# Shaping a minibinder for a PC4 domain protein

The target was a transcriptional coactivator p15 (PC4) C-terminal domain-containing protein from the DPANN group.

Target sequence: MDNKPEKKFRAGAVTATIWRNASEKGSYGTVQLERSYLDKDSKWKSAGSLRLNDIPKAELVLQKAYEYLAVKQEEQTV

Starting binder: DPVEFKLPMISTPRELLLIIRILLAYIQGRKDKIEEIIAILRKEGEKKVAKEVYDFFKKNGEPSDDMKEILSELEEVINQ

Predicted starting complex, target first:
């Protein structure tokens, strides 16, 4: 019921969304990567693909997501 | 002309990161970095990642001796 993102990292049109899912052995985090774009009617849409110009932003948000998931089990001062 | 990379339906965060980093190295013209990442794919047995990148470069990569070498190395990982 409460299927809300645990965390989002955004760089421009690229978003990495972290979901927390339940299993019999506990919970686990997954990452969804998506790109937003403006369609011909000036409405924002999500795409299942990245343009090459999106790649630097995707790397940034994925690194943050990866670090978040890897460090989540340990306290970390920022 | 825009070239797009279709995001895989099922991948771990690690697999996605490796894919994105090799694509970044390609955009930057960093053959040395591409080779470093392929070595990681070989060492970690990341056949799925190698196949995804191979298919992208086969379809969209600019023909060159460097690209032929990269494709051959990816094929070795796929078939190891």
């Amino acid at each position: 019921m409460d299927n809300k993102p645990e965390k989002k990292f955004r760089a421009g049109a690229v978003t990495a969304t972290i979901w927390r899912n339940a299993s019999e052995k506990g919970s686990y985090g997954t990452v969804q990567l998506e790109r937003s774009y403006l369609d011909k009617d000036s409405k924002w849409k999500s795409a299942g693909s990245l343009r090459l110009n999106d790649i630097p932003k995707a790397e940034l948000v994925l690194q943050k997501a990866y670090e978040y998931l890897a460090v989540k089990q340990e306290e970390q001062t920022v | 002309d825009p070239v797009e990379f279709k995001l895989p339906m099922i991948s771990t965060p690690r697999e996605l990161l490796l894919i994105i980093r090799i694509l970044l190295a390609y955009i930057q013209g960093r053959k040395d970095k591409i080779e470093e990442i392929i070595a990681i794919l070989r060492k970690e047995g990341e056949k799925k990642v190698a196949k995804e990148v191979y298919d992208f470069f086969k379809k969209n990569g600019e023909p060159s001796d460097d690209m032929k070498e990269i494709l051959s190395e990816l094929e070795e990982v796929i078939n190891q």

Every structure and binding outcome here came from a model's predictions, and none was measured.

## The first helix and the strand before it

We began with K6I+R21K+L23A. Binder Lys6 grazed the target's Gly48 and Ser49. In the binder's first helix, Arg21 made a salt bridge with target Glu59 and a hydrogen bond to Gln63, while Leu23 rested on target Ile55. Predicted affinity fell sharply, so the starting design remained the parent, our best so far. The model could not place the variant reliably. Losing polar and hydrophobic contacts together may have been responsible.

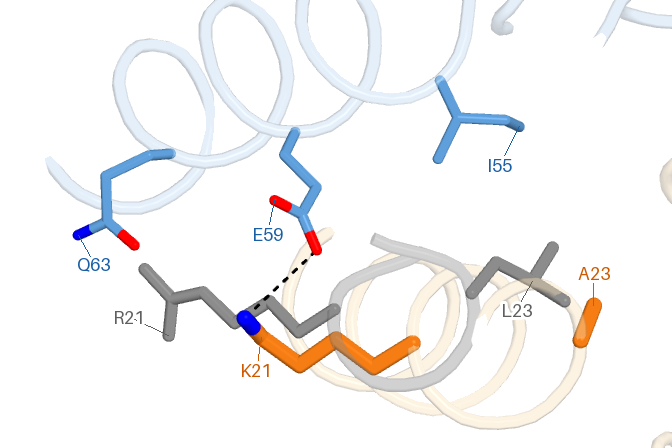
R21K and L23A are shown with old side chains in gray, new ones in orange, and target Ile55, Glu59 and Gln63 in blue. The close-ups each come from a single predicted structure, whose polar contacts are dashed; the text counts only contacts that most of the models share.

Step 2, L16S, changed a helix leucine lying against target Leu62. The variant underperformed in silico and was dropped. Serine still reached Leu62, and binder Pro13 gained target Tyr66, but binder Glu4 lost some packing and Leu7 lost its backbone hydrogen bond to target Gly48. A small polar residue probably supported this hydrophobic surface less well.

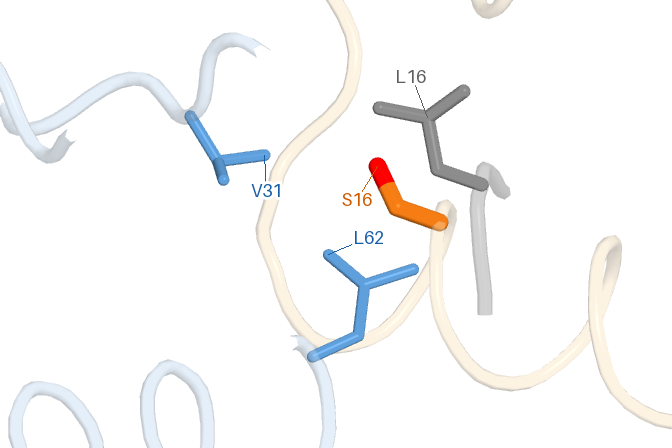
L16S is shown beside target Val31 and Leu62.

Step 3 combined L7F+R14V+I20L. Binder Leu7, in a loop, touched target Leu33, Gly48, Ser49 and Leu50. On the binder's helix, Arg14 had no lasting partner, and Ile20 sat among target Ile55, Ala58, Glu59 and Leu62. By the model, this design was far less likely to bind, and the parent stayed. No dependable complex emerged, perhaps because the ring or the altered branching fitted poorly.

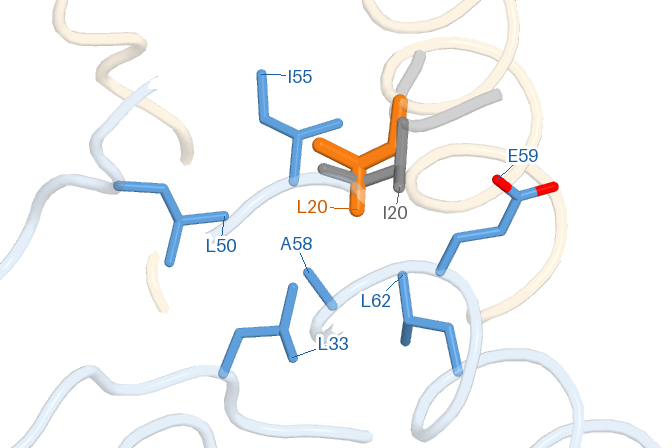
I20L appears among target Leu33, Leu50, Ile55, Ala58, Glu59 and Leu62.

Next came R21W+I27T+F56Y. Binder Arg21 held target Glu59 and Gln63, binder Ile27 covered target Leu52 and Ile55, and Phe56, in the binder's third helix, brushed Leu52. Predicted affinity decreased, and the mutations were discarded. The binding geometry was uncertain, though tryptophan could not have kept the salt bridge, and threonine offered less hydrophobic surface.

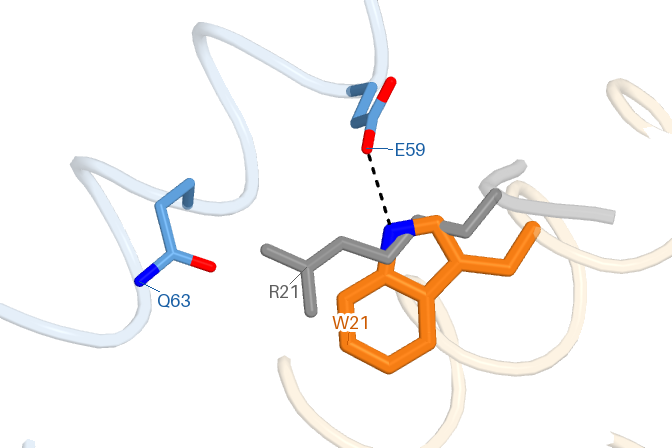
R21W is drawn with target Glu59 and Gln63.

Step 5 was L17M, at a helix position contacting target Leu62 and Tyr66. Predicted affinity was essentially unchanged, so leucine stayed. Methionine kept Tyr66 but gave up Leu62, suggesting some latitude for a hydrophobic chain of similar size.

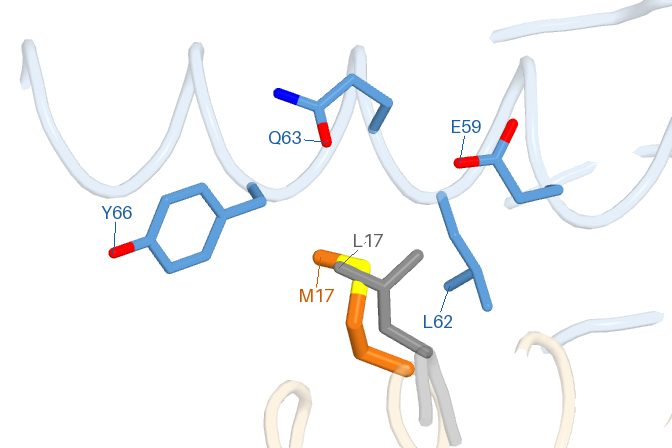
L17M is shown near target Glu59, Leu62, Gln63 and Tyr66.

Step 6, L7M+L17V+R21E, changed the binder's loop contact with target Leu33 and Gly48 through Leu50, its packing against Leu62 and Tyr66, and its polar links to Glu59 and Gln63. The design underperformed the parent in silico and was set aside. Binder Met7 kept Leu33, Leu50 and the backbone bond, Val17 only skimmed Leu62, and Glu21 sat near the equally negative Glu59. Repulsion was a plausible contributor, though it was not tested alone.

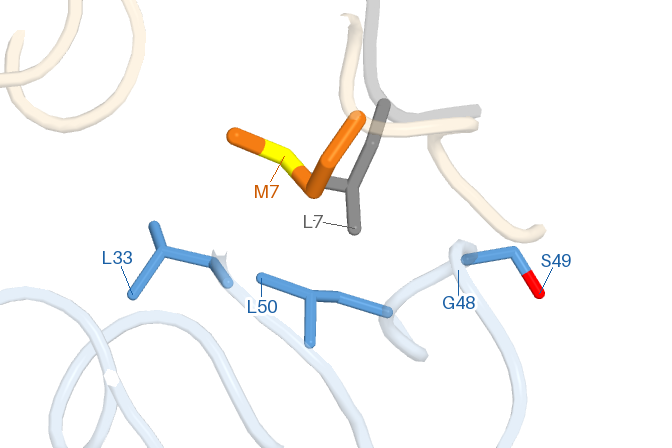
L7M appears beside target Leu33, Gly48, Ser49 and Leu50.

## The strand pairing and its flanking loops

Step 7 made one mutation in the binder's strand, E4D. Glu4 formed a salt bridge with target Arg35, hydrogen bonded to Ser49, and lay along Ser49, Leu50 and Arg51. The model rated the variant less likely to bind, and glutamate stayed. Aspartate made only glancing contact with those three residues and lost both polar links. The charge was the same, so the likely problem was reach: the chain was one carbon shorter.

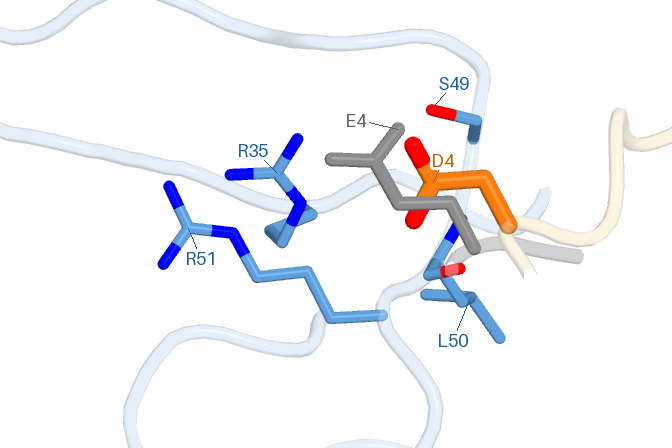
E4D is shown with target Arg35, Ser49, Leu50 and Arg51.

Step 8, L7V, returned to the loop leucine that touched target Leu33, Gly48, Ser49 and Leu50. Predicted affinity increased, and this design became the parent. Valine gave up Ser49 but kept the other contacts, including the backbone bond to Gly48. Its compact, beta-branched shape may have suited an extended backbone in a tight space.

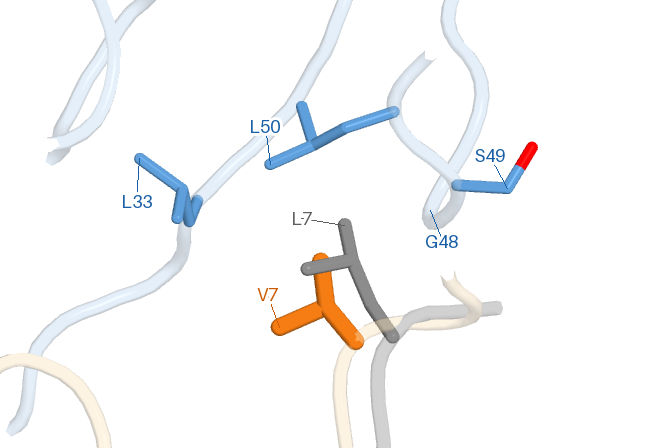
L7V is drawn against target Leu33, Gly48, Ser49 and Leu50.

On that parent, step 9 introduced F5V+L17A+L23Q. Binder Phe5 shared a backbone hydrogen bond with target Leu50, while the two helix leucines covered target Leu62, Tyr66 and Ile55. The variant underperformed badly in silico and went no further. The model found no convincing bound arrangement. Valine could in principle have kept the backbone bond, so lost hydrophobic bulk seemed the likelier cause.

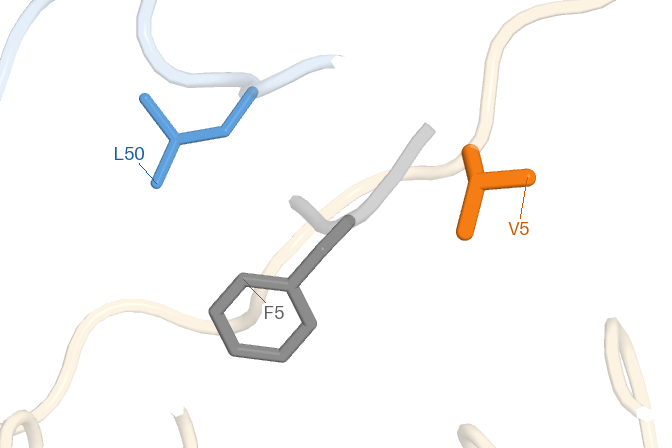
F5V is shown near target Leu50, with the variant laid onto the parent's pose.

Step 10 was A25G, at a first-helix alanine with no persistent target contact. The design was about as likely to bind as before, by the model, and alanine was retained. Glycine made no steady contact either, and any added flexibility apparently mattered little here.

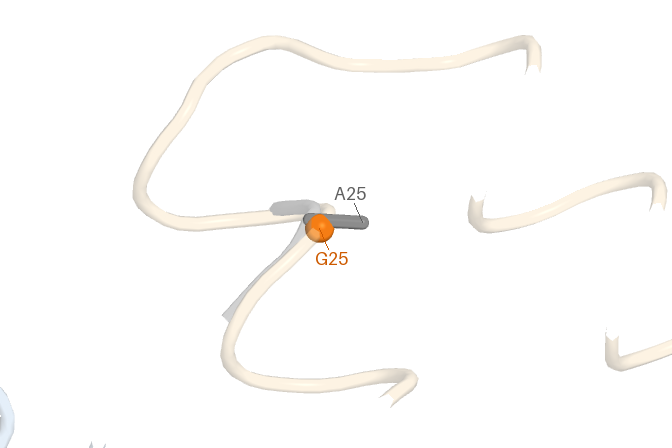
A25G is shown with no target residue close enough to draw.

Step 11 brought V3N+F5Y+L17M. Val3, in the binder's opening loop, leaned on target Leu52, Phe5 paired with target Leu50, and Leu17 met target Leu62 and Tyr66. Predicted affinity went down, leaving the parent in place. Binder Asn3 only grazed the target, Tyr5 kept the backbone bond, and Met17 touched target Leu62 and Gln63. Binder Met9 also picked up target Gln32. Since L17M alone had been neutral, a polar residue facing Leu52 was a reasonable suspect, though F5Y could not be excluded.

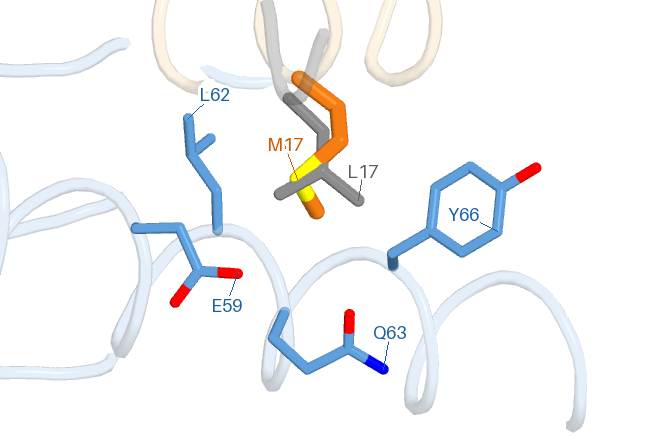
L17M appears with target Glu59, Leu62, Gln63 and Tyr66.

Step 12, V3Y+E4Y+R21T, replaced the binder valine on target Leu52 and the two residues forming salt bridges with target Arg35 and Glu59. The model judged binding far less likely, and nothing was kept. It could not settle on a complex. Removing both charge pairs while adding two rings may have been too disruptive.

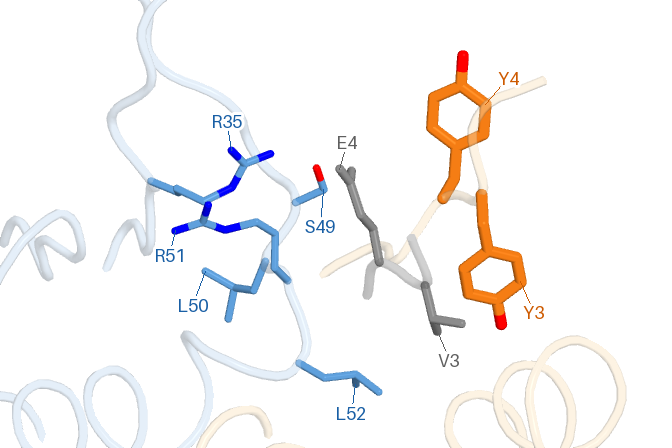
E4Y and V3Y are overlaid on the parent's pose beside target Arg35, Ser49, Leu50, Arg51 and Leu52.

Then came V3I+S11A+L41A. Binder Val3 contacted target Leu52, whereas Ser11 in a binder loop and Leu41 in its second helix had no stable target partner. This design outperformed the parent in silico and replaced it. Ile3 still lay against Leu52, and neither alanine engaged the target. Isoleucine may have covered Leu52 more fully, but the unchanged contacts could not tell us which mutation helped.

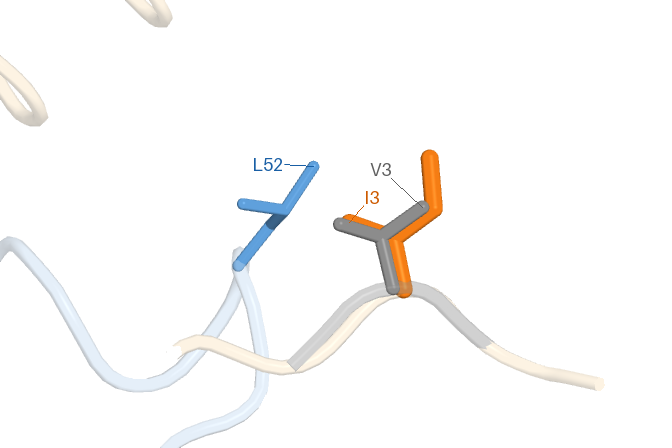
V3I is shown next to target Leu52.

Step 14 was V7W, at the binder valine that touched target Leu33, Gly48 and Leu50 and bonded to the Gly48 backbone. Predicted affinity dropped steeply, so valine stayed. Tryptophan reached further, to target Glu34 and Ser49, and binder Leu17 gained target Gln63. Yet the Gly48 bond disappeared, and binder Glu4 lost both target Arg35 and Leu50. The large ring probably pried the paired strands apart, a cost that extra contacts did not repay.

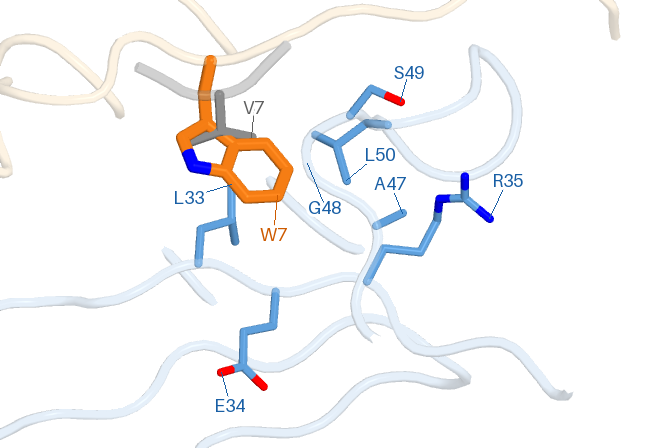
V7W is drawn among target Leu33, Glu34, Arg35, Ala47, Gly48, Ser49 and Leu50.

## Across the strand, the helix face and their surroundings

Step 15 combined I3L+F5Y+L17Q. Binder Ile3 touched target Leu52, Phe5 paired with target Leu50, and Leu17 spanned target Leu62 and Tyr66. The variant underperformed in silico and was not adopted. Leu3 kept its packing and added a backbone bond to Leu52, Tyr5 preserved the pairing, and Gln17 held only Tyr66. Methionine had once lost Leu62 without penalty, so if position 17 was responsible, glutamine's polarity was the more likely reason.

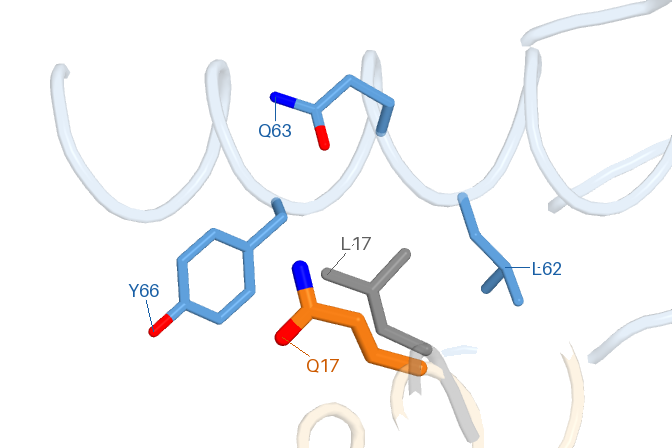
L17Q is shown beside target Leu62, Gln63 and Tyr66.

Step 16 was E4R+F5Y+P13M. Binder Glu4 bridged to target Arg35 and lay along the target's strand, Phe5 bonded to target Leu50, and Pro13, early in the helix, touched target Val31 and Leu69. Predicted affinity held about level, and the parent was unchanged. Arg4 kept contact with target Arg51 but brought positive charge near Arg35. Tyr5 retained its bond, while Met13 added target Leu62, Ala65 and Tyr66. Broader packing may have offset the repulsion, or length may have mattered more than charge at position 4.

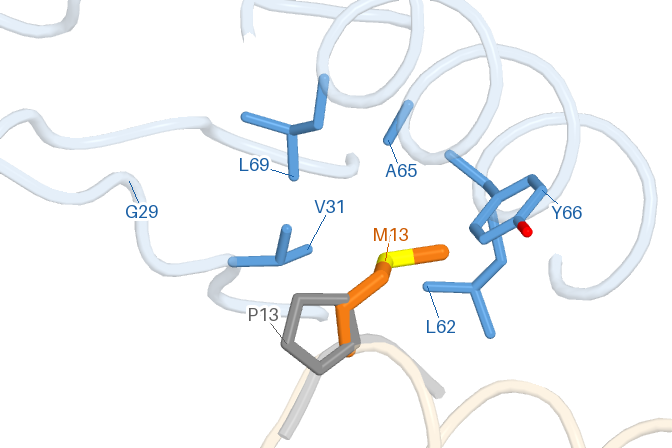
P13M appears among target Gly29, Val31, Leu62, Ala65, Tyr66 and Leu69.

Step 17, I20D+R21L+I27A, ran along the binder's helix. In this parent, Ile20 nestled among target Leu33, Ile55, Ala58, Glu59 and Leu62, Arg21 held target Glu59 and Gln63, and Ile27 covered target Leu52 and Ile55. Binding became much less likely, by the model, and the variant was discarded. There was no trustworthy structure to inspect. An acid in a hydrophobic patch beside Glu59 was probably costly, as were, perhaps, the missing salt bridge and the smaller residue at position 27.

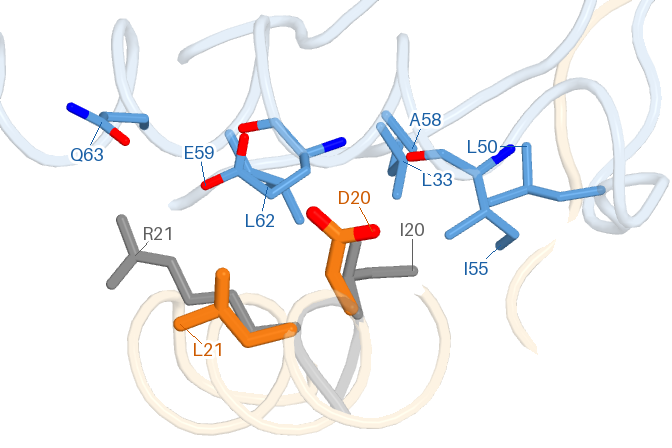
I20D and R21L are laid onto the parent's pose near target Leu33, Leu50, Ile55, Ala58, Glu59, Leu62 and Gln63.

Step 18 introduced I3Q+F5L+L23S, at binder residues that met target Leu52, Leu50 and Ile55, respectively. It underperformed by a wide margin in silico, and the parent stood. Gln3 kept Leu52 and added a backbone bond to it, and Leu5 kept its bond and reached Ile55. Binder Met9, Ile10 and Ala11 also made new contacts along target Val31 through Leu33. However, binder Ser23 let go of Ile55, and Ile20 lost target Leu33, Ala58 and Glu59. The added backbone pairing apparently could not make up for a poorly seated helix.

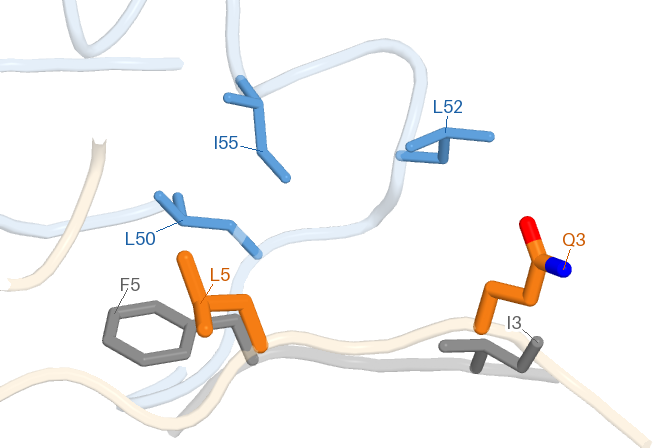
F5L and I3Q are shown with target Leu50, Leu52 and Ile55.

Step 19 was D1S+E46R+E75K. Asp1 and Glu46 sat in binder loops and Glu75 in its fourth helix, all without sustained target contact. Predicted affinity rose, and the variant became the parent. None of the new residues engaged the target steadily, so the contacts did not explain the gain. The binder's charge shifted in the positive direction, but whether that was the cause remained unknown.

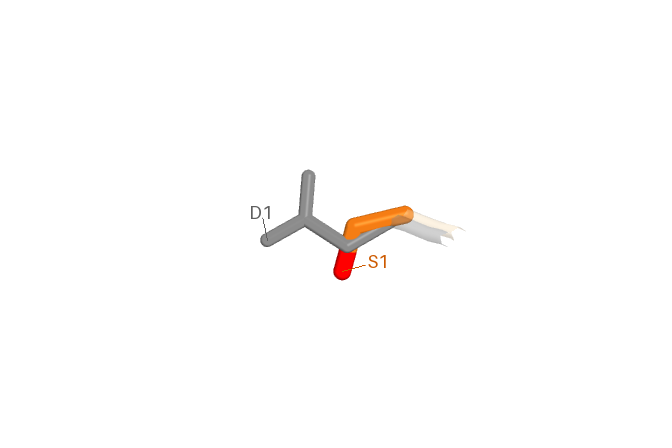
D1S is shown with no target residue near enough to include.

## What the target asked of a binder

The best design overall carried D1S+V3I+L7V+S11A+L41A+E46R+E75K. It far outperformed the starting design in silico, and its interface was predicted with confidence.

Final binder: SPIEFKVPMIATPRELLLIIRILLAYIQGRKDKIEEIIAIARKEGRKKVAKEVYDFFKKNGEPSDDMKEILSELKEVINQ

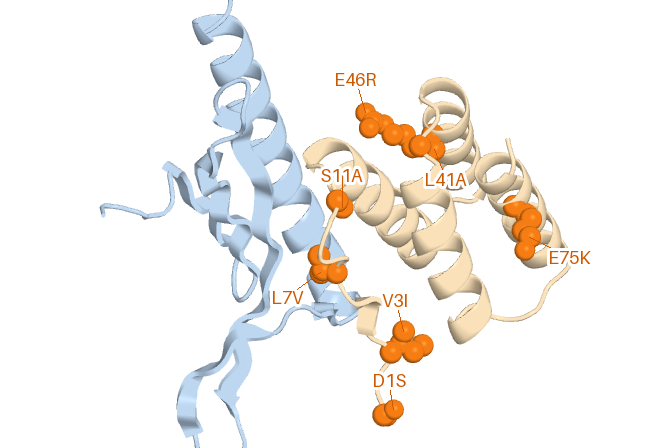
The whole final complex shows the target in pale blue, the binder in pale orange, and side chains that differ from the start as orange spheres.

The predictions favored a short, closely paired strand, with backbone bonds from binder positions 5 and 7 to target Leu50 and Gly48. Position 3 did best with a branched hydrophobic residue against target Leu52, and position 7 with compact valine. At position 4, glutamate reached target Arg35, Ser49 and Arg51 in a way aspartate could not.

They also favored a hydrophobic helix face. Binder Leu16, Leu17, Ile20, Leu23, Leu24 and Ile27 covered the target surface from Leu52 through Ile55 and Leu62 to Tyr66, although Leu24 was never varied. Binder Arg21 complemented target Glu59 and Gln63, and Pro13 met target Val31 and Leu69. Positions outside the interface proved worth exploring too.

The model's clearest warnings were against a bulky ring at binder position 7, a shortened acid at 4 and a small polar residue at 16. The combined mutations argued more tentatively against replacing Arg21, putting polar residues at position 3, or making the helix face smaller or more polar.